How does a small protein hold on to a surface crowded with positive charge? At this site on protein NinG, from an Enterobacteria phage, lysines and arginines surround small nonpolar patches, and burying a charge without a partner is costly.

Target sequence: MAKPARRKCKICKEWFHPAFSNQWWCSPEHGTKLALERRNKEREKAEKTAEKKRRREEQKQKDKIKIRKLALKPRSYWIKQAQQAVNAFIRERDRDLPCISSGTLTSAQWDAGHYRTTAAAPQLRFDERNIHKQCVVCNQHKSGNLVPYRVELINRIGQEAVDEIESNHNRHRWTIEECKAIKAGSNRKLKDLRNSRSEAA

Starting minibinder, 94 residues: GEEAYKTAKEIGEILVAMILALDAIREGLENYIEELIDKGDPENEELIEKLTKIKKAIDAIIDILEDMADELFANYGDPELRQLFNKLFRARFQ

The predicted pose of the binder on its target:
């Protein structure tokens, strides 16, 4: 059998002449050390693979549970989800505007106040012309402060739009699918508006 | 007249009370069903199915009562009752 060419020992990196073709260590001490290093590397690789598999399976189970729980949610949950998304968009749309009813530029909290309330006009509860940024005092403590609200509403959207809002008595019962679409649409509009403002800044 | 208005106010107060009571029951039942789902015990699957049917029946009753309340508000506008219902509605949907 022809002698193999010299090799570098994988432990010390010194050149040596191997006695057989699969000898990658120059001494028994380095052979033992190399074997231990290979065993440790294989153990670490197996541990990483097992951990990745566990995390993937855990995520699949979490997703299954989430879908199952969402299937329980009633219409009222989805109305709330849709309204929260619309309201967040309205607060961003009107970010630099004063309170629609009082004109204040300062408030402890900013609300998205409805001109025609969700109880009086449920068909308008997601209508973006019917909802404007409003200070907490006007919305929560002055019942919406609707007389000055209307005055400024006309200035912002015009008399024709206000007439349309006031004359709409066609009550509508929002379905779960409609609310999901409104939520998704409002979230997209909010994202687009924030991106547009970041680019202009 | 005045008698129709008074009757509508009384009916509206009853509807709001019933909606609130049923919504509390629905929420408790939904939370319990979700706990059973989280446990993942196959022995609970029949119970989950039965409770989900009951919960969905309560949802349907609440929907009917809300339709009745909406129709009442459209025909007999009581500012005080509207404000009460709107306040409760905002708390649940804000």
């Amino acid at each position: 059998m022809a002698k193999p060419a010299r090799r570098k020992c994988k432990i010390c990196k010194e050149w040596f002449h191997p006695a057989f073709s699969n000898q990658w260590w120059c001494s028994p001490e380095h052979g033992t050390k190399l074997a231990l290093e290979r065993r440790n590397k294989e153990r670490e690789k197996a541990e990483k693979t097992a951990e990745k598999k566990r995390r993937r399976e855990e995520q699949k189970q979490k997703d299954k549970i989430k879908i199952r729980k969402l299937a329980l949610k009633p219409r009222s949950y989805w109305i709330k989800q849709a309204q929260q998304a619309v309201n967040a968009f309205i607060r961003e749309r009107d970010r630099d505007l004063p309170c629609i009813s009082s004109g204040t530029l300062t408030s402890a909290q900013w609300d998205a106040g409805h001109y025609r309330t969700t109880a009086a006009a449920p068909q308008l509860r997601f209508d973006e012309r019917n909802i404007h940024k409003q200070c907490v005092v006007c919305n929560q403590h002055k019942s919406g402060n609707l007389v000055p609200y209307r005055v400024e509403l006309i200035n912002r959207i015009g008399q024709e739009a206000v007439d349309e809002i006031e004359s709409n008595h066609n009550r509508h019962r929002w379905t779960i699918e409609e609310c999901k679409a409104i939520k998704a649409g409002s979230n997209r509009k909010l994202k687009d508006l924030r991106n547009s403002r970041s680019e202009a800044a | 007249g005045e008698e129709a208005y008074k009757t509508a106010k009384e009916i509206g107060e009853i509807l709001v009370a019933m909606i609130l009571a049923l919504d509390a029951i629905r929420e408790g039942l939904e939370n319990y069903i979700e706990e059973l789902i989280d446990k993942g015990d196959p022995e609970n699957e029949e119970l989950i199915e039965k409770l989900t049917k009951i919960k969905k029946a309560i949802d349907a009753i609440i929907d009917i009562l809300e339709d009745m309340a909406d129709e009442l508000f459209a025909n007999y506008g009581d500012p005080e009752l509207r404000q009460l219902f709107n306040k409760l509605f905002r708390a649940r949907f804000q």

All structures and binding effects here are computed and would need testing at the bench. Each variant makes substitutions in the parent sequence, the best binder so far, and is compared with it.

## Variant 1

Would arginine 26 to isoleucine, with phenylalanine 93 to methionine, strengthen the binder's grip?

Result: No, the predicted grip weakens, and the parent stays. Ile26 loses the target's Pro74, while Met93 keeps target Ser76 and Ile79 but gives up Lys80. Either loss could matter.

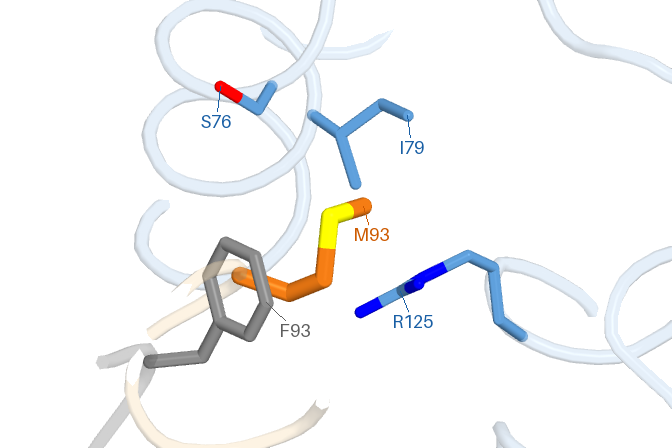
Phenylalanine 93 (gray, overlaid on the new pose) to methionine (orange), with target Ser76, Ile79 and Arg125 (blue). In every panel, a dashed line is a polar contact in that particular model; the description keeps to bonds found in a majority of the models.

## Variant 2

In your view, is arginine 26 to glutamine, with aspartate 63 to glutamate, a gain or a loss?

Result: A predicted gain, and the new parent. Gln26 only grazes target Pro74. Glu63 keeps the salt bridge to target Arg173 and rests against Arg75 instead of pairing with it. Shedding a positive charge near this basic surface may help, though neither substitution is tested alone.

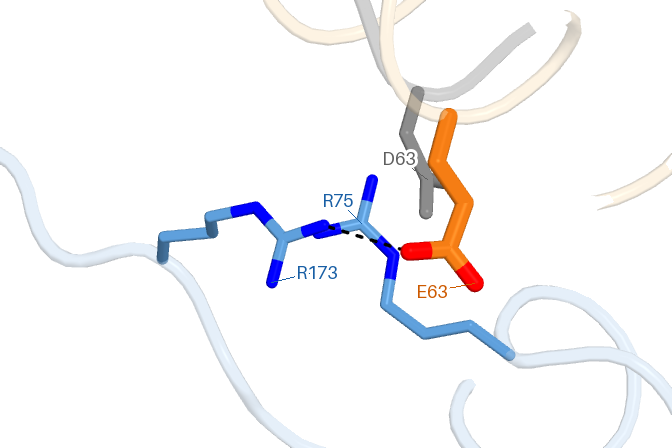
Aspartate 63 to glutamate, with target Arg75 and Arg173.

## Variant 3

What happens to affinity when aspartate 38 to glutamate and aspartate 70 to glutamate are introduced?

Result: Predicted affinity falls, so neither is kept. Glu38 still pairs with target Lys69, but Glu70 trades the salt bridge with target Arg171 for contact with Pro122. Charge is unchanged, suggesting that side-chain length matters.

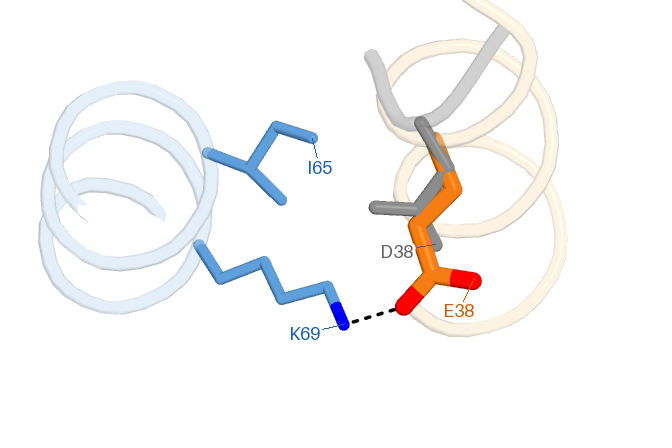
Aspartate 38 to glutamate, with target Ile65 and Lys69.

## Variant 4

Does glutamate 30 to isoleucine, with arginine 82 to glutamate, weaken binding?

Result: No, modelled binding strengthens slightly, and both carry forward. Ile30 gives up a salt bridge to target Lys73 but lies against Leu72 and Pro74, suitably nonpolar neighbours. Glu82 hydrogen-bonds to target Thr117, which the arginine only brushed.

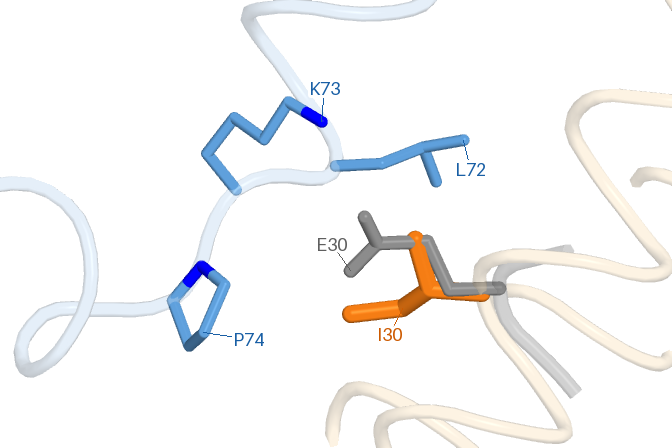
Glutamate 30 to isoleucine, with target Leu72, Lys73 and Pro74.

## Variant 5

Would glutamate 66 to leucine, with phenylalanine 73 to methionine, tighten the grip?

Result: No, the computed grip weakens, and both are dropped. On the binder's second helix, Leu66 cannot keep the salt bridges to target Arg75 and Arg173, and Met73 leaves target Ala119 and Ala120. Binder Asp70 also switches from target Arg171 to Arg173. Disrupted charge pairing is a plausible cause.

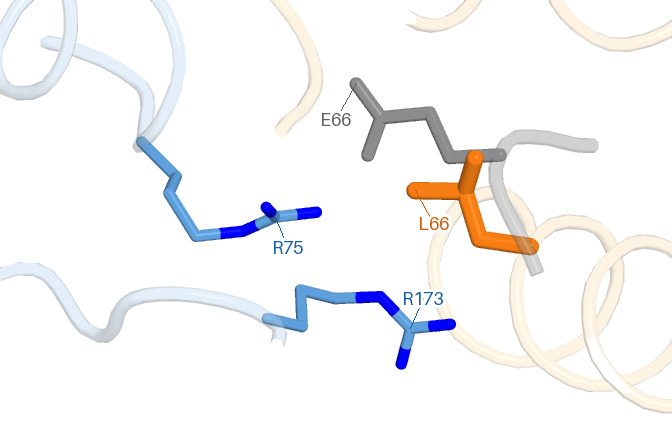
Glutamate 66 to leucine, with target Arg75 and Arg173.

## Variant 6

Would you call glutamate 82 to valine, with phenylalanine 93 to glutamate, a gain or a loss?

Result: A predicted loss, so the parent stands. Val82 touches target Ala120 but forfeits the hydrogen bond to Thr117. Glu93 forms a salt bridge with target Arg125 while abandoning Ser76 and Ile79. Binder Glu63 also loses its bridge to target Arg173.

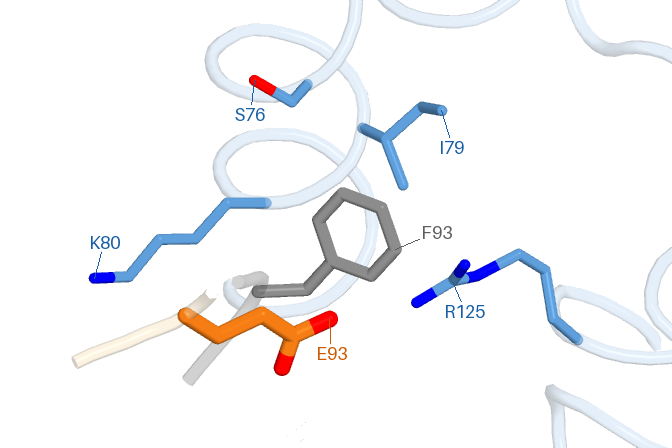
Phenylalanine 93 to glutamate, with target Ser76, Ile79, Lys80 and Arg125.

## Variant 7

How does affinity respond to aspartate 38 to glutamine and glutamate 82 to phenylalanine?

Result: Computed affinity falls, and neither stays. Gln38 reduces the salt bridge with target Lys69 to a hydrogen bond. Phe82 meets target Ala120, and both it and binder Asn86 let go of target Thr117, whose hydroxyl may need a polar partner.

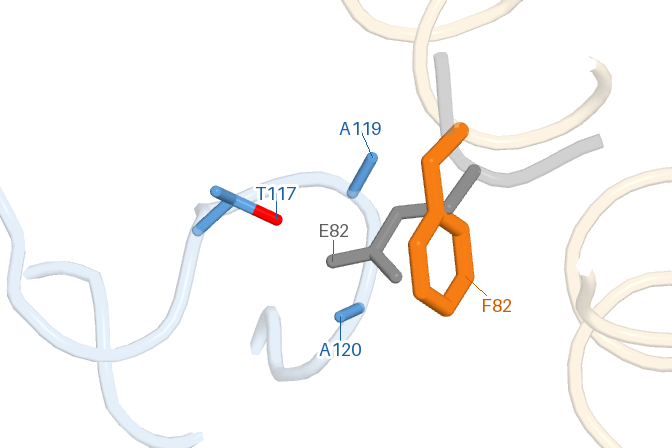
Glutamate 82 to phenylalanine, with target Thr117, Ala119 and Ala120.

## Variant 8

Does glutamate 34 to methionine, with phenylalanine 93 to glutamine, weaken binding?

Result: No, predicted binding looks unaffected, and the parent remains. Met34 still touches target Lys69 but loses the bridge to Lys73. Gln93 exchanges target Ser76, Ile79 and Arg125 for Lys80. The old contacts appear replaceable.

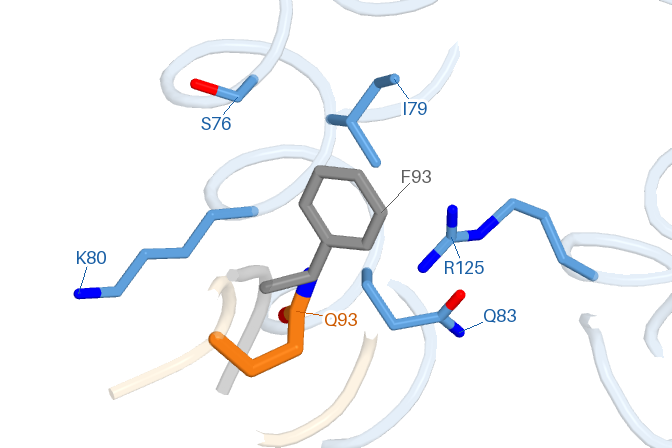
Phenylalanine 93 to glutamine, with target Ser76, Ile79, Lys80 and Arg125.

## Variant 9

Would lysine 55 to aspartate, with aspartate 70 to glycine, strengthen the hold?

Result: No, the modelled hold weakens, and both are discarded. The shorter Asp55 loses lysine's hydrogen bond to the backbone of target Leu72. Gly70 cannot form a salt bridge with target Arg171, and glycine may also loosen the binder's second helix.

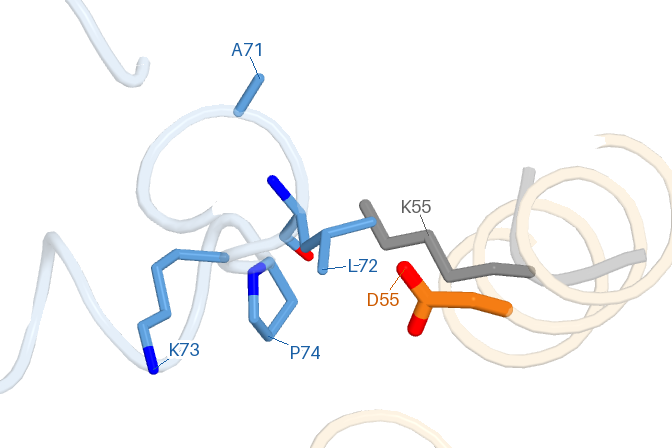
Lysine 55 to aspartate, with target Ala71, Leu72, Lys73 and Pro74.

## Variant 10

Do you expect a gain or a loss from aspartate 38 to tryptophan and alanine 74 to tryptophan?

Result: The prediction is a wash, leaving the parent in place. Trp38 swaps the bridge to target Lys69 for contact with Ile65, while Trp74 leans on target Arg171, which alanine scarcely reached. Added packing may offset the lost charge pair.

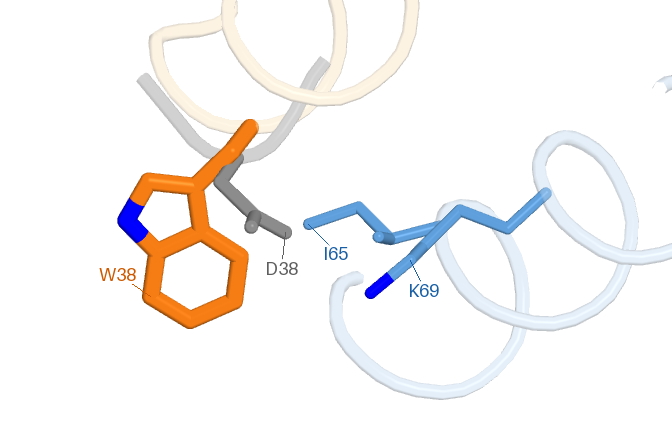
Aspartate 38 to tryptophan, with target Ile65 and Lys69.

## Variant 11

What happens to affinity with isoleucine 48 to tyrosine and phenylalanine 89 to tyrosine?

Result: Predicted affinity holds steady, and neither is adopted. Tyr48 makes fuller contact with target Arg68, and Tyr89 sits against target Thr118 and Ala119 as phenylalanine did. The extra contact brings no evident benefit.

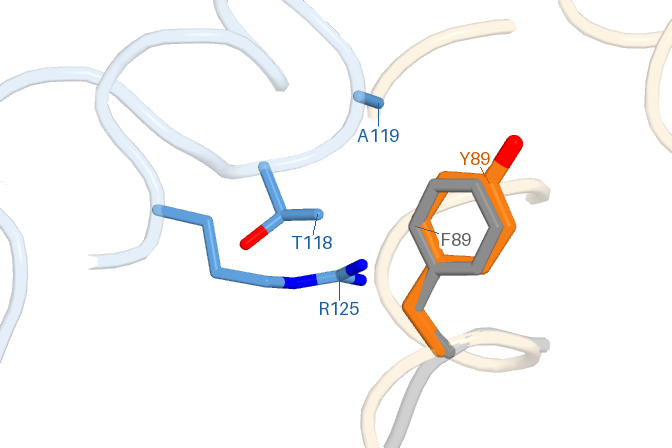
Phenylalanine 89 to tyrosine, with target Thr118, Ala119 and Arg125.

## Variant 12

Does isoleucine 37 to glutamate, with phenylalanine 93 to tryptophan, weaken binding?

Result: Yes, it is predicted to, so the parent stays. Glu37 gains a salt bridge to target Arg68 but loses Ile65. The bulkier Trp93 moves from target Ser76, Ile79 and Arg125 to Lys80 and Gln83. A new charge pair may not repay lost nonpolar contact.

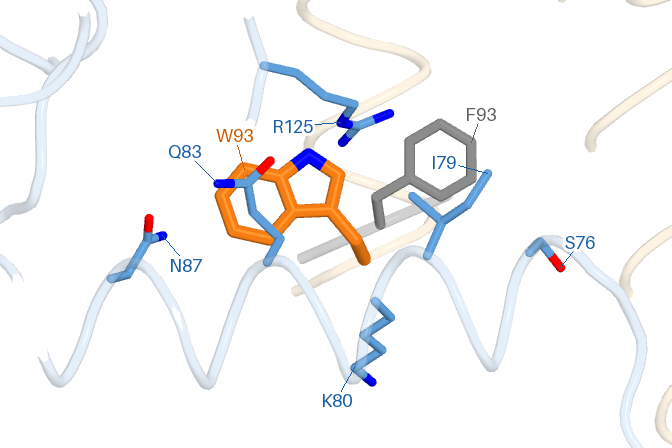
Phenylalanine 93 to tryptophan, with target Ser76, Ile79, Lys80 and Gln83.

## Variant 13

Would phenylalanine 73 to methionine, with phenylalanine 85 to leucine, strengthen the grip?

Result: Yes, the predicted grip strengthens slightly, giving a new parent. Met73 shifts from target Ala119 and Ala120 to Arg171, which binder Ala74 now also contacts. Leu85, like its predecessor, only skims target Ala119. Met73 also appears in variant 5, which points to Leu66 as the likelier liability there.

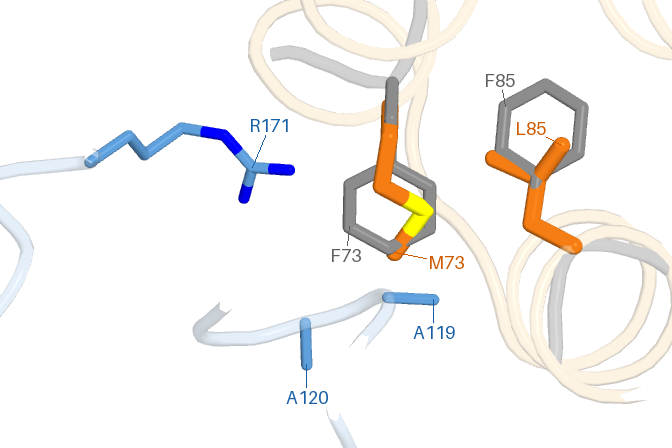
Phenylalanine 73 to methionine and phenylalanine 85 to leucine, with target Ala119, Ala120 and Arg171.

## Variant 14

Is asparagine 86 to leucine, with phenylalanine 93 to asparagine, a gain or a loss, in your view?

Result: Seemingly neither, as modelled, so the parent stands. Leu86 still touches target Thr117 and Ala119 but loses the hydrogen bonds to them, perhaps compensating through nonpolar contact. Asn93 leaves target Ser76, Ile79 and Arg125, and its backbone hydrogen-bonds to Lys80.

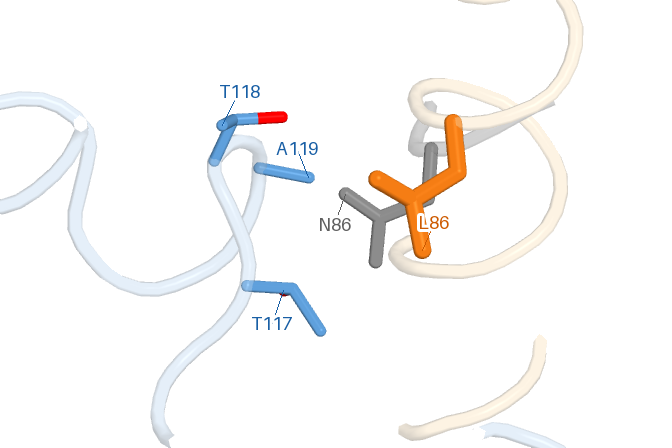
Asparagine 86 to leucine, with target Thr117, Thr118 and Ala119.

## Variant 15

What happens to affinity when isoleucine 37 to tyrosine joins aspartate 67 to tyrosine?

Result: Computed affinity holds steady, and neither is kept. Tyr37 leaves target Ile65 and spreads across Arg68, Lys69 and Leu72. Binder positions 67 and 63 both lose their bridges to target Arg173. The contacts alone do not explain why this costs so little.

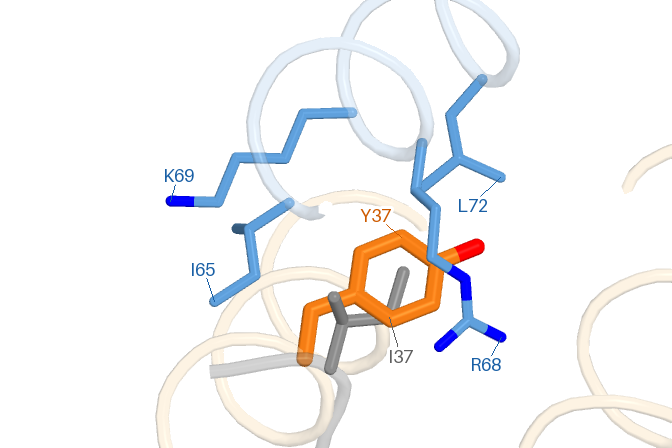
Isoleucine 37 to tyrosine, with target Ile65, Arg68, Lys69 and Leu72.

## What the target wants

The best design is variant 13, predicted to bind far better than the start. It carries Gln26, Ile30, Glu63, Met73, Glu82 and Leu85.

Final sequence: GEEAYKTAKEIGEILVAMILALDAIQEGLINYIEELIDKGDPENEELIEKLTKIKKAIDAIIEILEDMADELMANYGDPELEQLLNKLFRARFQ

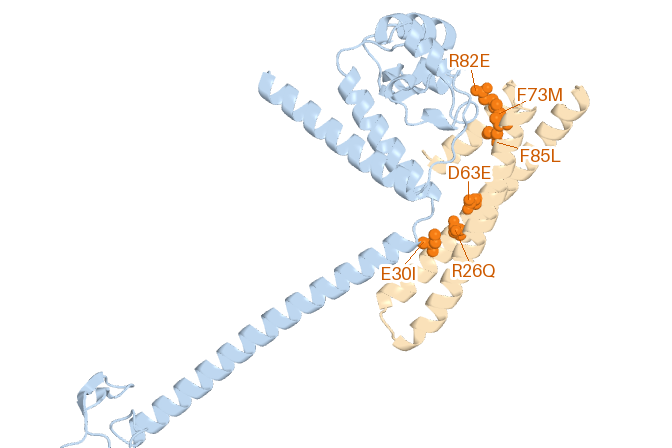
The final complex, with the target pale blue, the binder pale orange and the changed side chains as orange spheres.

The predictions favor an acidic second helix, with binder Glu63, Glu66, Asp67 and Asp70 facing target Arg75, Arg171 and Arg173. Asp70 looks especially worth keeping, since every variant that breaks its bridge to Arg171 fares worse. Asp67 appears more negotiable.

They also favor nonpolar side chains at binder positions 30, 33 and 37, covering target Ile65, Leu72 and Pro74, with binder Lys55 reaching the backbone of Leu72. On the third helix, they prefer glutamate at 82 for target Thr117 and accept either aromatic ring tried at 89. Positions 34, 38, 86 and 93 tolerate some replacements.

Because the substitutions come in pairs, these assignments remain inferences. Within that limit, the predictions argue against nonpolar residues at binder positions 66 and 82, against lengthening or removing the side chain at 70, and against adding acids at 37, 55 or 93 merely because the target is positively charged.